Scientist: This site poses a mixed chemical problem. Leucines, alanines and a valine want to be buried away from water, yet arginines and glutamates sit right beside them and want partners of opposite charge. The target is a bacterial type-4 uracil-DNA glycosylase, an enzyme that removes uracil from DNA. The binder is a 63-residue helical miniprotein. Everything we say here about structure and binding is computed, not measured.

The target sequence: MELGCRASSWTDVLDLSDLPHCTRCQLSTTRQRVVVGSGPARATLVVVGEAPGRSEDEGGEPFVGRSGQLLTRLIVDELHLEREDYFITNVVKCRPPANRTPTAVEIATCRPWLEEQLALFSRALVLGVGNTAGRALFGYRGSLASVRGRVFATGVARGLVTFHPAAALRGGPSVVEMMREDLQRLRELRETS

The starting binder, our first parent sequence: QPFMSLSPEQKVRVLGQAYQSGDPEILRDVAEFLGSAEVFERMRRAKSVEEVRRIAREYLAAQ

The first variant carries two replacements on helix 1 of the binder: arginine 13 to glutamate and serine 21 to lysine. Arg13 forms a salt bridge with the target's Glu116, and Ser21 packs against its Val13. What happens?

Colleague: The variant is predicted to bind far worse, so the parent sequence stays. The model no longer settles on a placement for the binder, which leaves no new contacts to read. One likely factor is charge, since glutamate 13 would face Glu116 with the same sign. The lysine changed too, so the blame can't be divided.

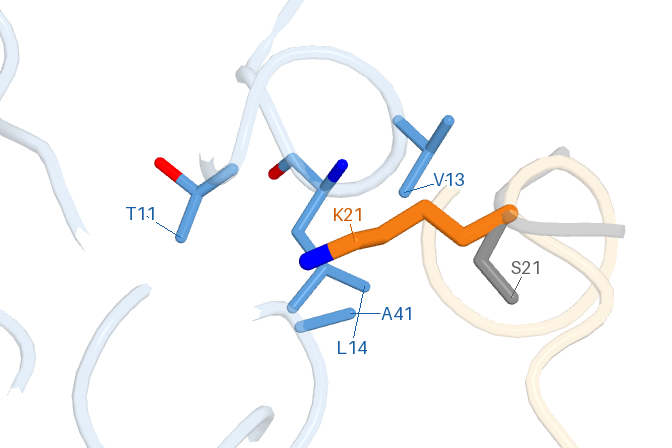
Serine 21 to lysine in close-up, the variant laid onto the earlier pose, with the old side chain in gray, the new one in orange, and the target's Thr11, Val13, Leu14 and Ala41 in blue. In every panel, a dashed line is a polar contact in that particular model; the text counts only contacts that most of the models share.

Scientist: Next is glutamate 25 to lysine, at helix 2. In the parent sequence, Glu25 only grazes the target's Arg42.

Colleague: Binding is again predicted to be far worse, and the replacement is dropped. No dependable pose emerges here either. The contact was slight, but its sign may matter: lysine brings a second positive charge towards Arg42, where glutamate offered an opposite one.

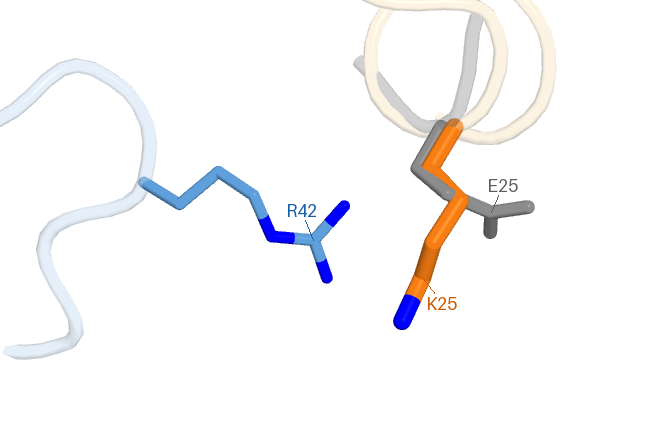
Glutamate 25 to lysine, the variant laid onto the earlier pose, near the target's Arg42.

Scientist: Now a pair: methionine 4 to phenylalanine, in the loop before helix 1, and glutamine 17 to tyrosine, on helix 1. Met4 has no lasting contact with the target, while Gln17 rests on its Leu16 and Leu120.

Colleague: This variant is predicted to bind better, and both replacements enter the parent sequence. The binder shifts in its modelled pose. Phe4 now sits among the target's Arg111, Leu114, Glu115, Leu118, Leu137, Val156 and Ala157. Tyr17 keeps Leu120 and trades Leu16 for Ser17. The binder's Phe3 gains Arg111, Leu137 and Phe138, while Pro2 gives up Leu118, Ala119 and Val156. A large, greasy ring at position 4 probably suits so many nonpolar neighbors, but the two changes came together and share the credit.

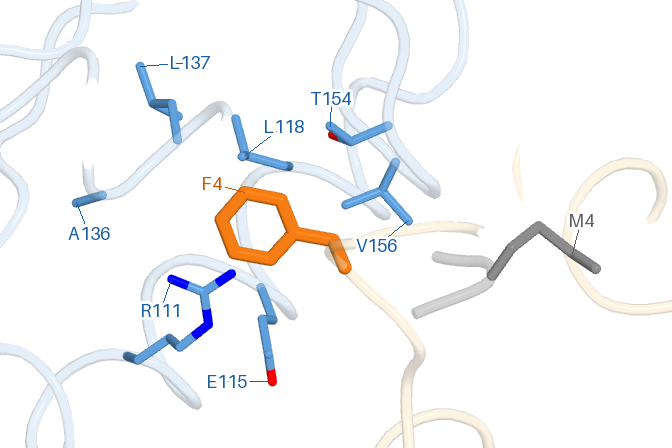
Methionine 4 to phenylalanine, the old binder laid onto the new pose, with the target's Arg111, Glu115, Leu118, Ala136, Leu137, Thr154 and Val156.

Scientist: With Phe4 and Tyr17 in place, consider leucine 34 to tyrosine on helix 2. Leu34 has no steady contact with the target.

Colleague: The prediction is much weaker binding, so leucine stays. Yet Tyr34 does reach the target's Ala119 and Val156, and Tyr17 picks up Val13. Against that, Phe4 loses Ala157 and Gln10 no longer packs on Glu116. Those small losses don't really explain so large a drop.

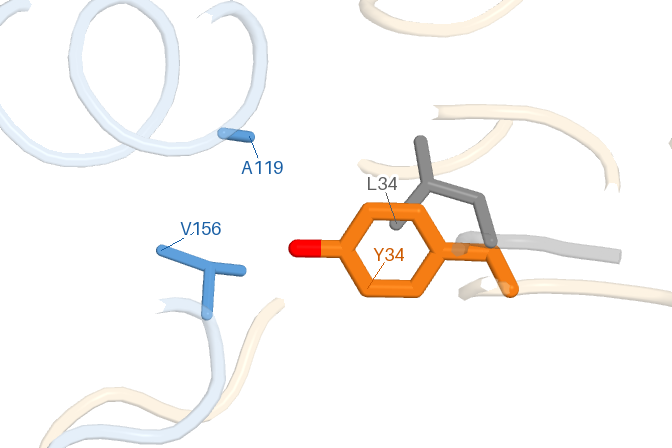
Leucine 34 to tyrosine, beside the target's Ala119 and Val156.

Scientist: What about arginine 57 to glutamate, on helix 4? Arg57 doesn't touch the target at all.

Colleague: Even so, the variant is expected to bind far worse than the parent sequence, which is kept. The model finds no reliable pose. Reversing a charge might disturb the binder itself, but the contacts can't show that, and the cause remains open.

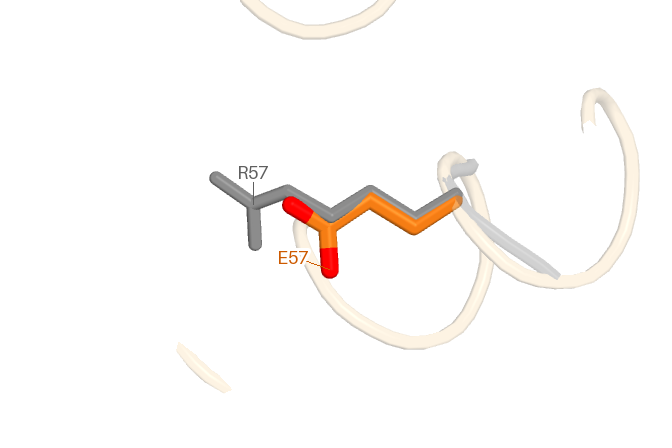
Arginine 57 to glutamate, the variant laid onto the earlier pose, with no target residue close enough to be drawn.

Scientist: Another pair: phenylalanine 4 to glutamine, and glutamine 10 to arginine on helix 1. Phe4 has the broad set of contacts you listed. Gln10 hydrogen-bonds to the target's Glu115 and packs on Glu116.

Colleague: Together they are predicted to bind far worse, so neither is adopted. Arg10 looks well occupied, with salt bridges to Glu115 and Glu116 and a hydrogen bond to the backbone of Pro112. Gln4, however, holds nothing steadily. The pose shifts, Phe3 loses Arg111, Leu137 and Phe138, and Pro2 regains Ala119 and Val156. Perhaps the new charge pairs don't repay the lost nonpolar contact, though the pair doesn't isolate either change.

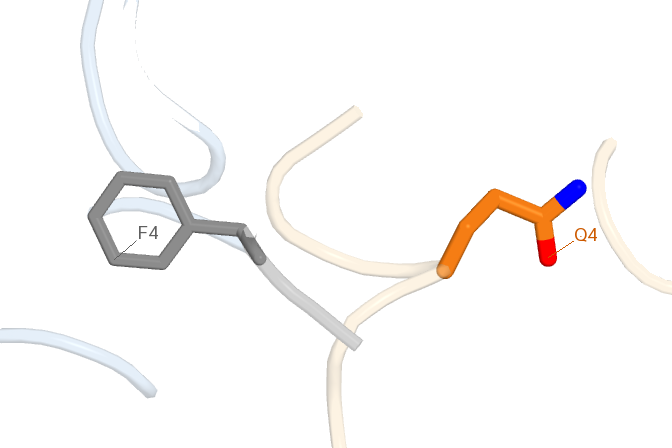
Phenylalanine 4 to glutamine, the old binder laid onto the new pose, with no target residue close enough to be drawn.

Scientist: Then serine 21 to tyrosine, near the end of helix 1. In this parent sequence, Ser21 joins the target's Ala7 through a backbone-to-backbone hydrogen bond.

Colleague: A large loss of binding is predicted, and serine is retained. No trustworthy pose is left to inspect. Size is the plainest suspect: tyrosine is much bulkier than serine and may not fit so close to the target.

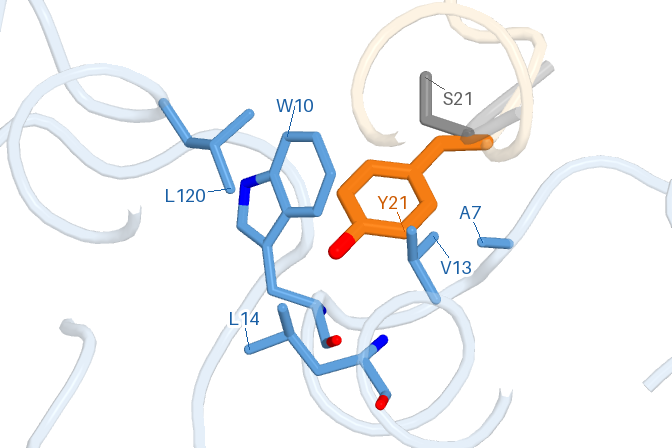
Serine 21 to tyrosine, the variant laid onto the earlier pose, near the target's Ala7, Trp10, Val13, Leu14 and Leu120.

Scientist: Arginine 13 comes up again, this time alone and to methionine. It still has its salt bridge with the target's Glu116.

Colleague: Methionine is predicted to be far worse here, so the arginine remains. The pose again fails to settle. Methionine is long enough but uncharged, so it can't pair with Glu116. That fits the earlier glutamate variant, which also lacked a positive charge at this position.

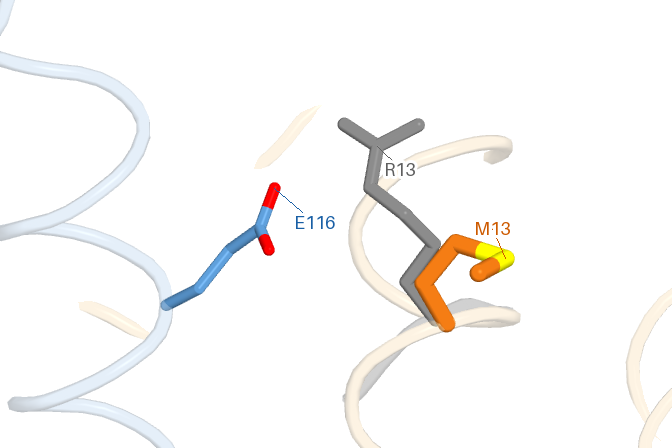
Arginine 13 to methionine, the variant laid onto the earlier pose, near the target's Glu116.

Scientist: Next, phenylalanine 3 to proline, in the first loop. Phe3 lies against the target's Arg111, Ala136, Leu137, Phe138, Gly139 and Thr154.

Colleague: This one is predicted to bind better, and proline 3 joins the parent sequence. It does so with fewer contacts: Pro3 keeps only Thr154, while the backbone of the neighboring Pro2 gains a hydrogen bond to Arg111. Proline is rigid, so it may hold the loop in a useful shape, but that is a guess.

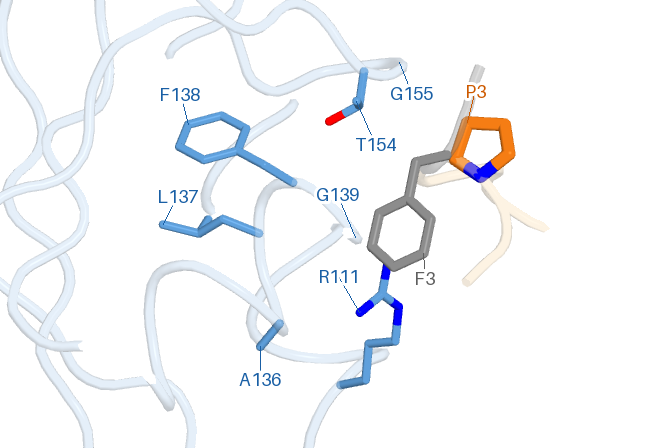
Phenylalanine 3 to proline, with the target's Arg111, Ala136, Leu137, Phe138, Gly139, Thr154 and Gly155.

Scientist: On this new parent, glutamine 20 to alanine is combined with leucine 34 to tyrosine. Gln20, on helix 1, just brushes the target's Leu16, and Leu34 still touches nothing steadily.

Colleague: The pair is predicted to bind worse, though not drastically so, and isn't kept. Ala20 lightly meets Val13 and Leu16, and Tyr34 packs on Ala119. Meanwhile, Pro2 loses its hydrogen bond to Arg111, Gln10 loses one to the backbone of Pro112, and Phe33 no longer reaches Val156. Tyrosine's added contact may simply cost others nearby.

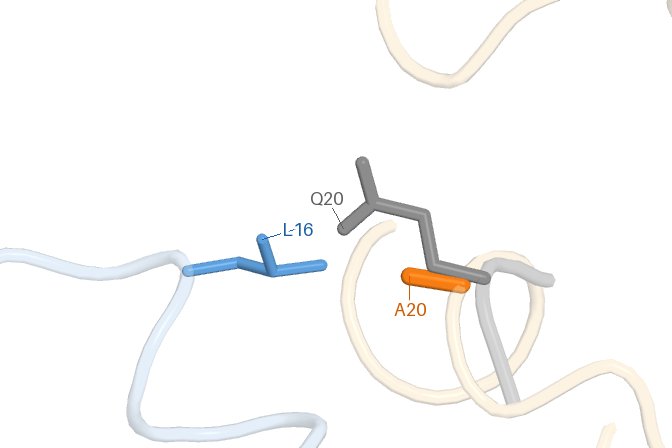
Glutamine 20 to alanine, near the target's Leu16.

Scientist: And leucine 34 to tyrosine by itself on this parent?

Colleague: Far worse, by the prediction, so leucine holds its place. Tyr34 finds Ala119 once more, and the same hydrogen bonds from Pro2 and Gln10 disappear. Losing polar contacts could contribute, but it doesn't clearly account for the size of the drop.

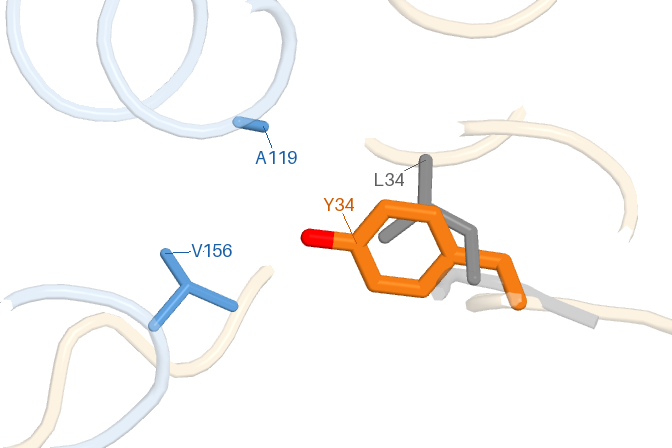
Leucine 34 to tyrosine in the newer parent sequence, with the target's Ala119 and Val156.

Scientist: Suppose leucine 34 to tyrosine is joined by alanine 62 to serine, on helix 4 near the end of the chain. Neither original residue has a steady contact with the target.

Colleague: That variant, too, is predicted to bind far worse, and the parent sequence is unchanged. Ser62 stays clear of the target. Tyr34 packs on Ala119 and Tyr17 gains Leu14, while Gln10 loses the Pro112 backbone and Phe33 loses Ser122. The likeliest burden is Tyr34, given its result alone; serine 62 offers no visible remedy.

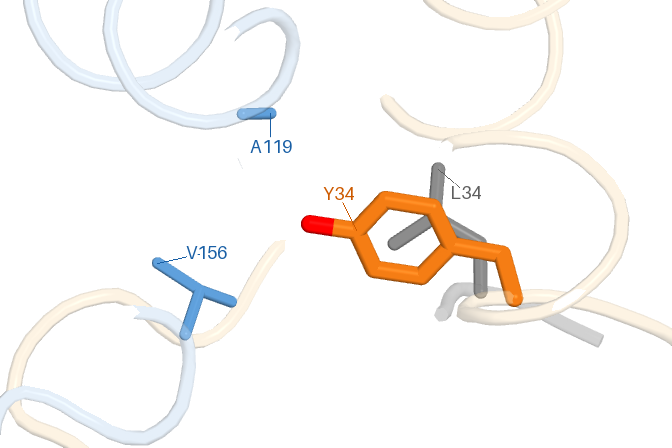
Leucine 34 to tyrosine, from the variant that also carries serine 62, with the target's Ala119 and Val156.

Scientist: What if the partner is serine 7 to threonine, in the loop leading into helix 1, again with leucine 34 to tyrosine? Ser7 doesn't touch the target either.

Colleague: Predicted binding is much poorer again, and both replacements are set aside. Thr7 makes no steady contact. Tyr34 reaches Ala119 and Val156, but Phe33 gives up Val156 and Gln10 loses the Pro112 backbone. Tyrosine may be taking up space that Phe33 was using.

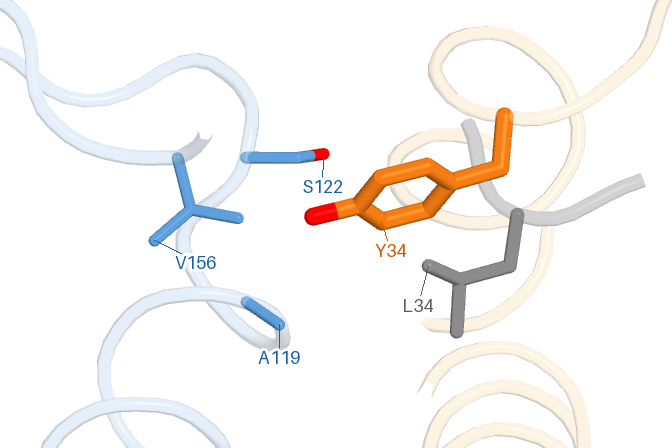
Leucine 34 to tyrosine, from the variant that also carries threonine 7, with the target's Ala119, Ser122 and Val156.

Scientist: Phe33 itself is next: phenylalanine 33 to leucine, on helix 2. The ring packs on the target's Ala119, Ser122 and Val156.

Colleague: Leucine is predicted to bind worse, so phenylalanine stays. Leu33 touches the same three residues, and Glu32 even gains a salt bridge with Arg123. But Leu6 loses Ala119 and Glu25 loses Arg42. Leucine is smaller and has no aromatic ring, so it probably covers this patch less well.

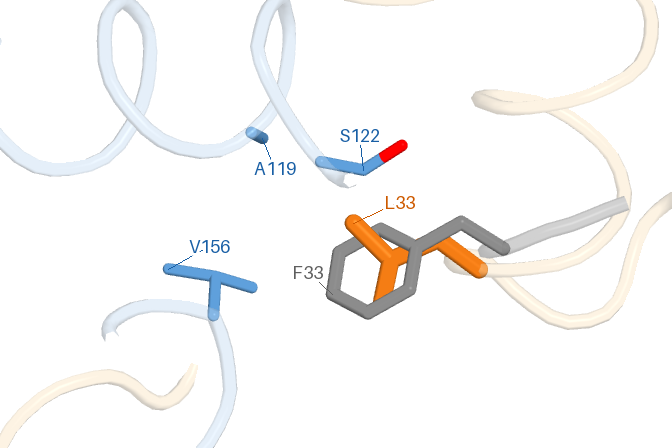
Phenylalanine 33 to leucine, with the target's Ala119, Ser122 and Val156.

Scientist: Glutamine 20 to alanine returns, now with glutamate 50 to alanine on helix 4. Gln20 grazes the target's Leu16, and Glu50 touches nothing.

Colleague: Predicted binding is about the same, so the parent sequence stands. Ala20 grazes Val13 instead, and Ala50 is still away from the target. With so little contact before or after, a flat result is unsurprising.

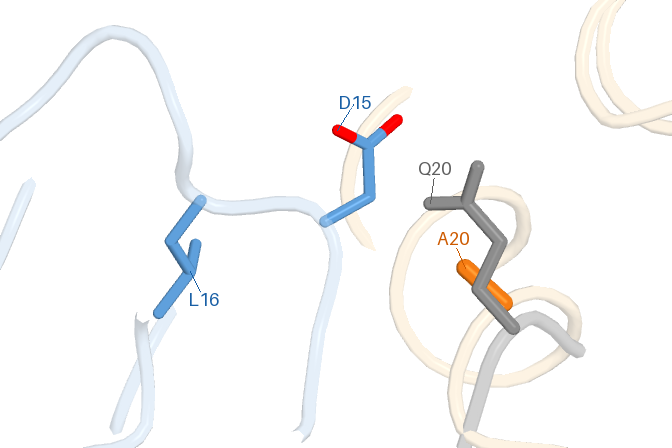
Glutamine 20 to alanine, near the target's Asp15 and Leu16.

Scientist: And glutamine 20 to alanine with valine 49 to glutamate, also on helix 4 and also out of the target's reach?

Colleague: No real difference is predicted, and neither replacement is carried forward. Ala20 brushes Leu3 and Val13, while Glu49 remains clear of the target. The interface has little reason to notice either change.

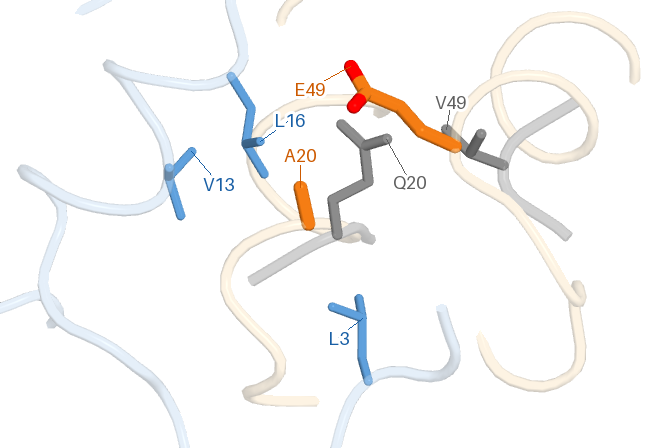
Glutamine 20 to alanine and valine 49 to glutamate, with the target's Leu3, Val13 and Leu16.

Scientist: So which sequence is the overall best?

Colleague: It is the parent sequence carrying proline 3, phenylalanine 4 and tyrosine 17, and it is predicted to bind far better than the starting design.

The best design: QPPFSLSPEQKVRVLGYAYQSGDPEILRDVAEFLGSAEVFERMRRAKSVEEVRRIAREYLAAQ

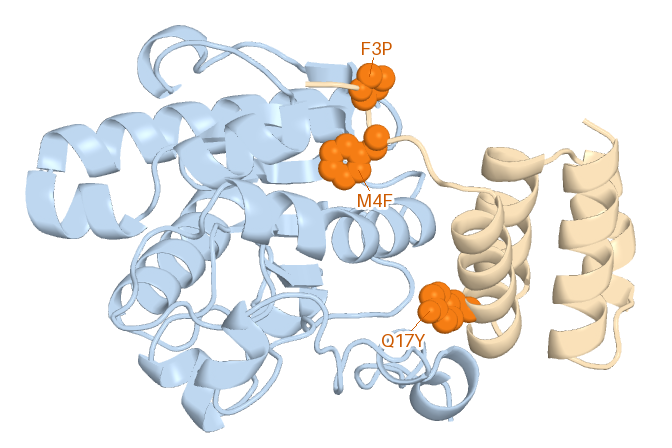
The whole final complex, target in pale blue and binder in pale orange, with the side chains that differ from the starting design as orange spheres.

Scientist: What does this target want from a binder, then?

Colleague: The predictions favor a greasy center with matched charges around it. Position 4 appears to want a large nonpolar ring among the target's Leu118, Leu137 and Val156, although both tests there involved a second replacement. Tyrosine 17 arrived with Phe4, so its own share is unknown. Position 33 favors phenylalanine over leucine, and position 3 favors proline over phenylalanine, despite fewer contacts.

Around the edge, position 13 needs a positive charge facing Glu116: methionine alone fails there, and glutamate fails alongside another change. Position 25 should not be lysine near Arg42. Asp29 pairs with Arg123 and looks worth keeping, though it is untested.

Avoid bulk at position 21, where tyrosine fails alone; lysine there was tested only with glutamate 13. Avoid tyrosine at position 34, which is predicted to hurt in every variant that has it, even while touching the target. Keep Arg57 as well, for reasons the contacts don't reveal. Position 20 seems tolerant of alanine, and positions 49 and 50 also look forgiving, though each was tried only alongside that alanine. The broader lesson is that an added contact helps only if the rest of the interface can accommodate it.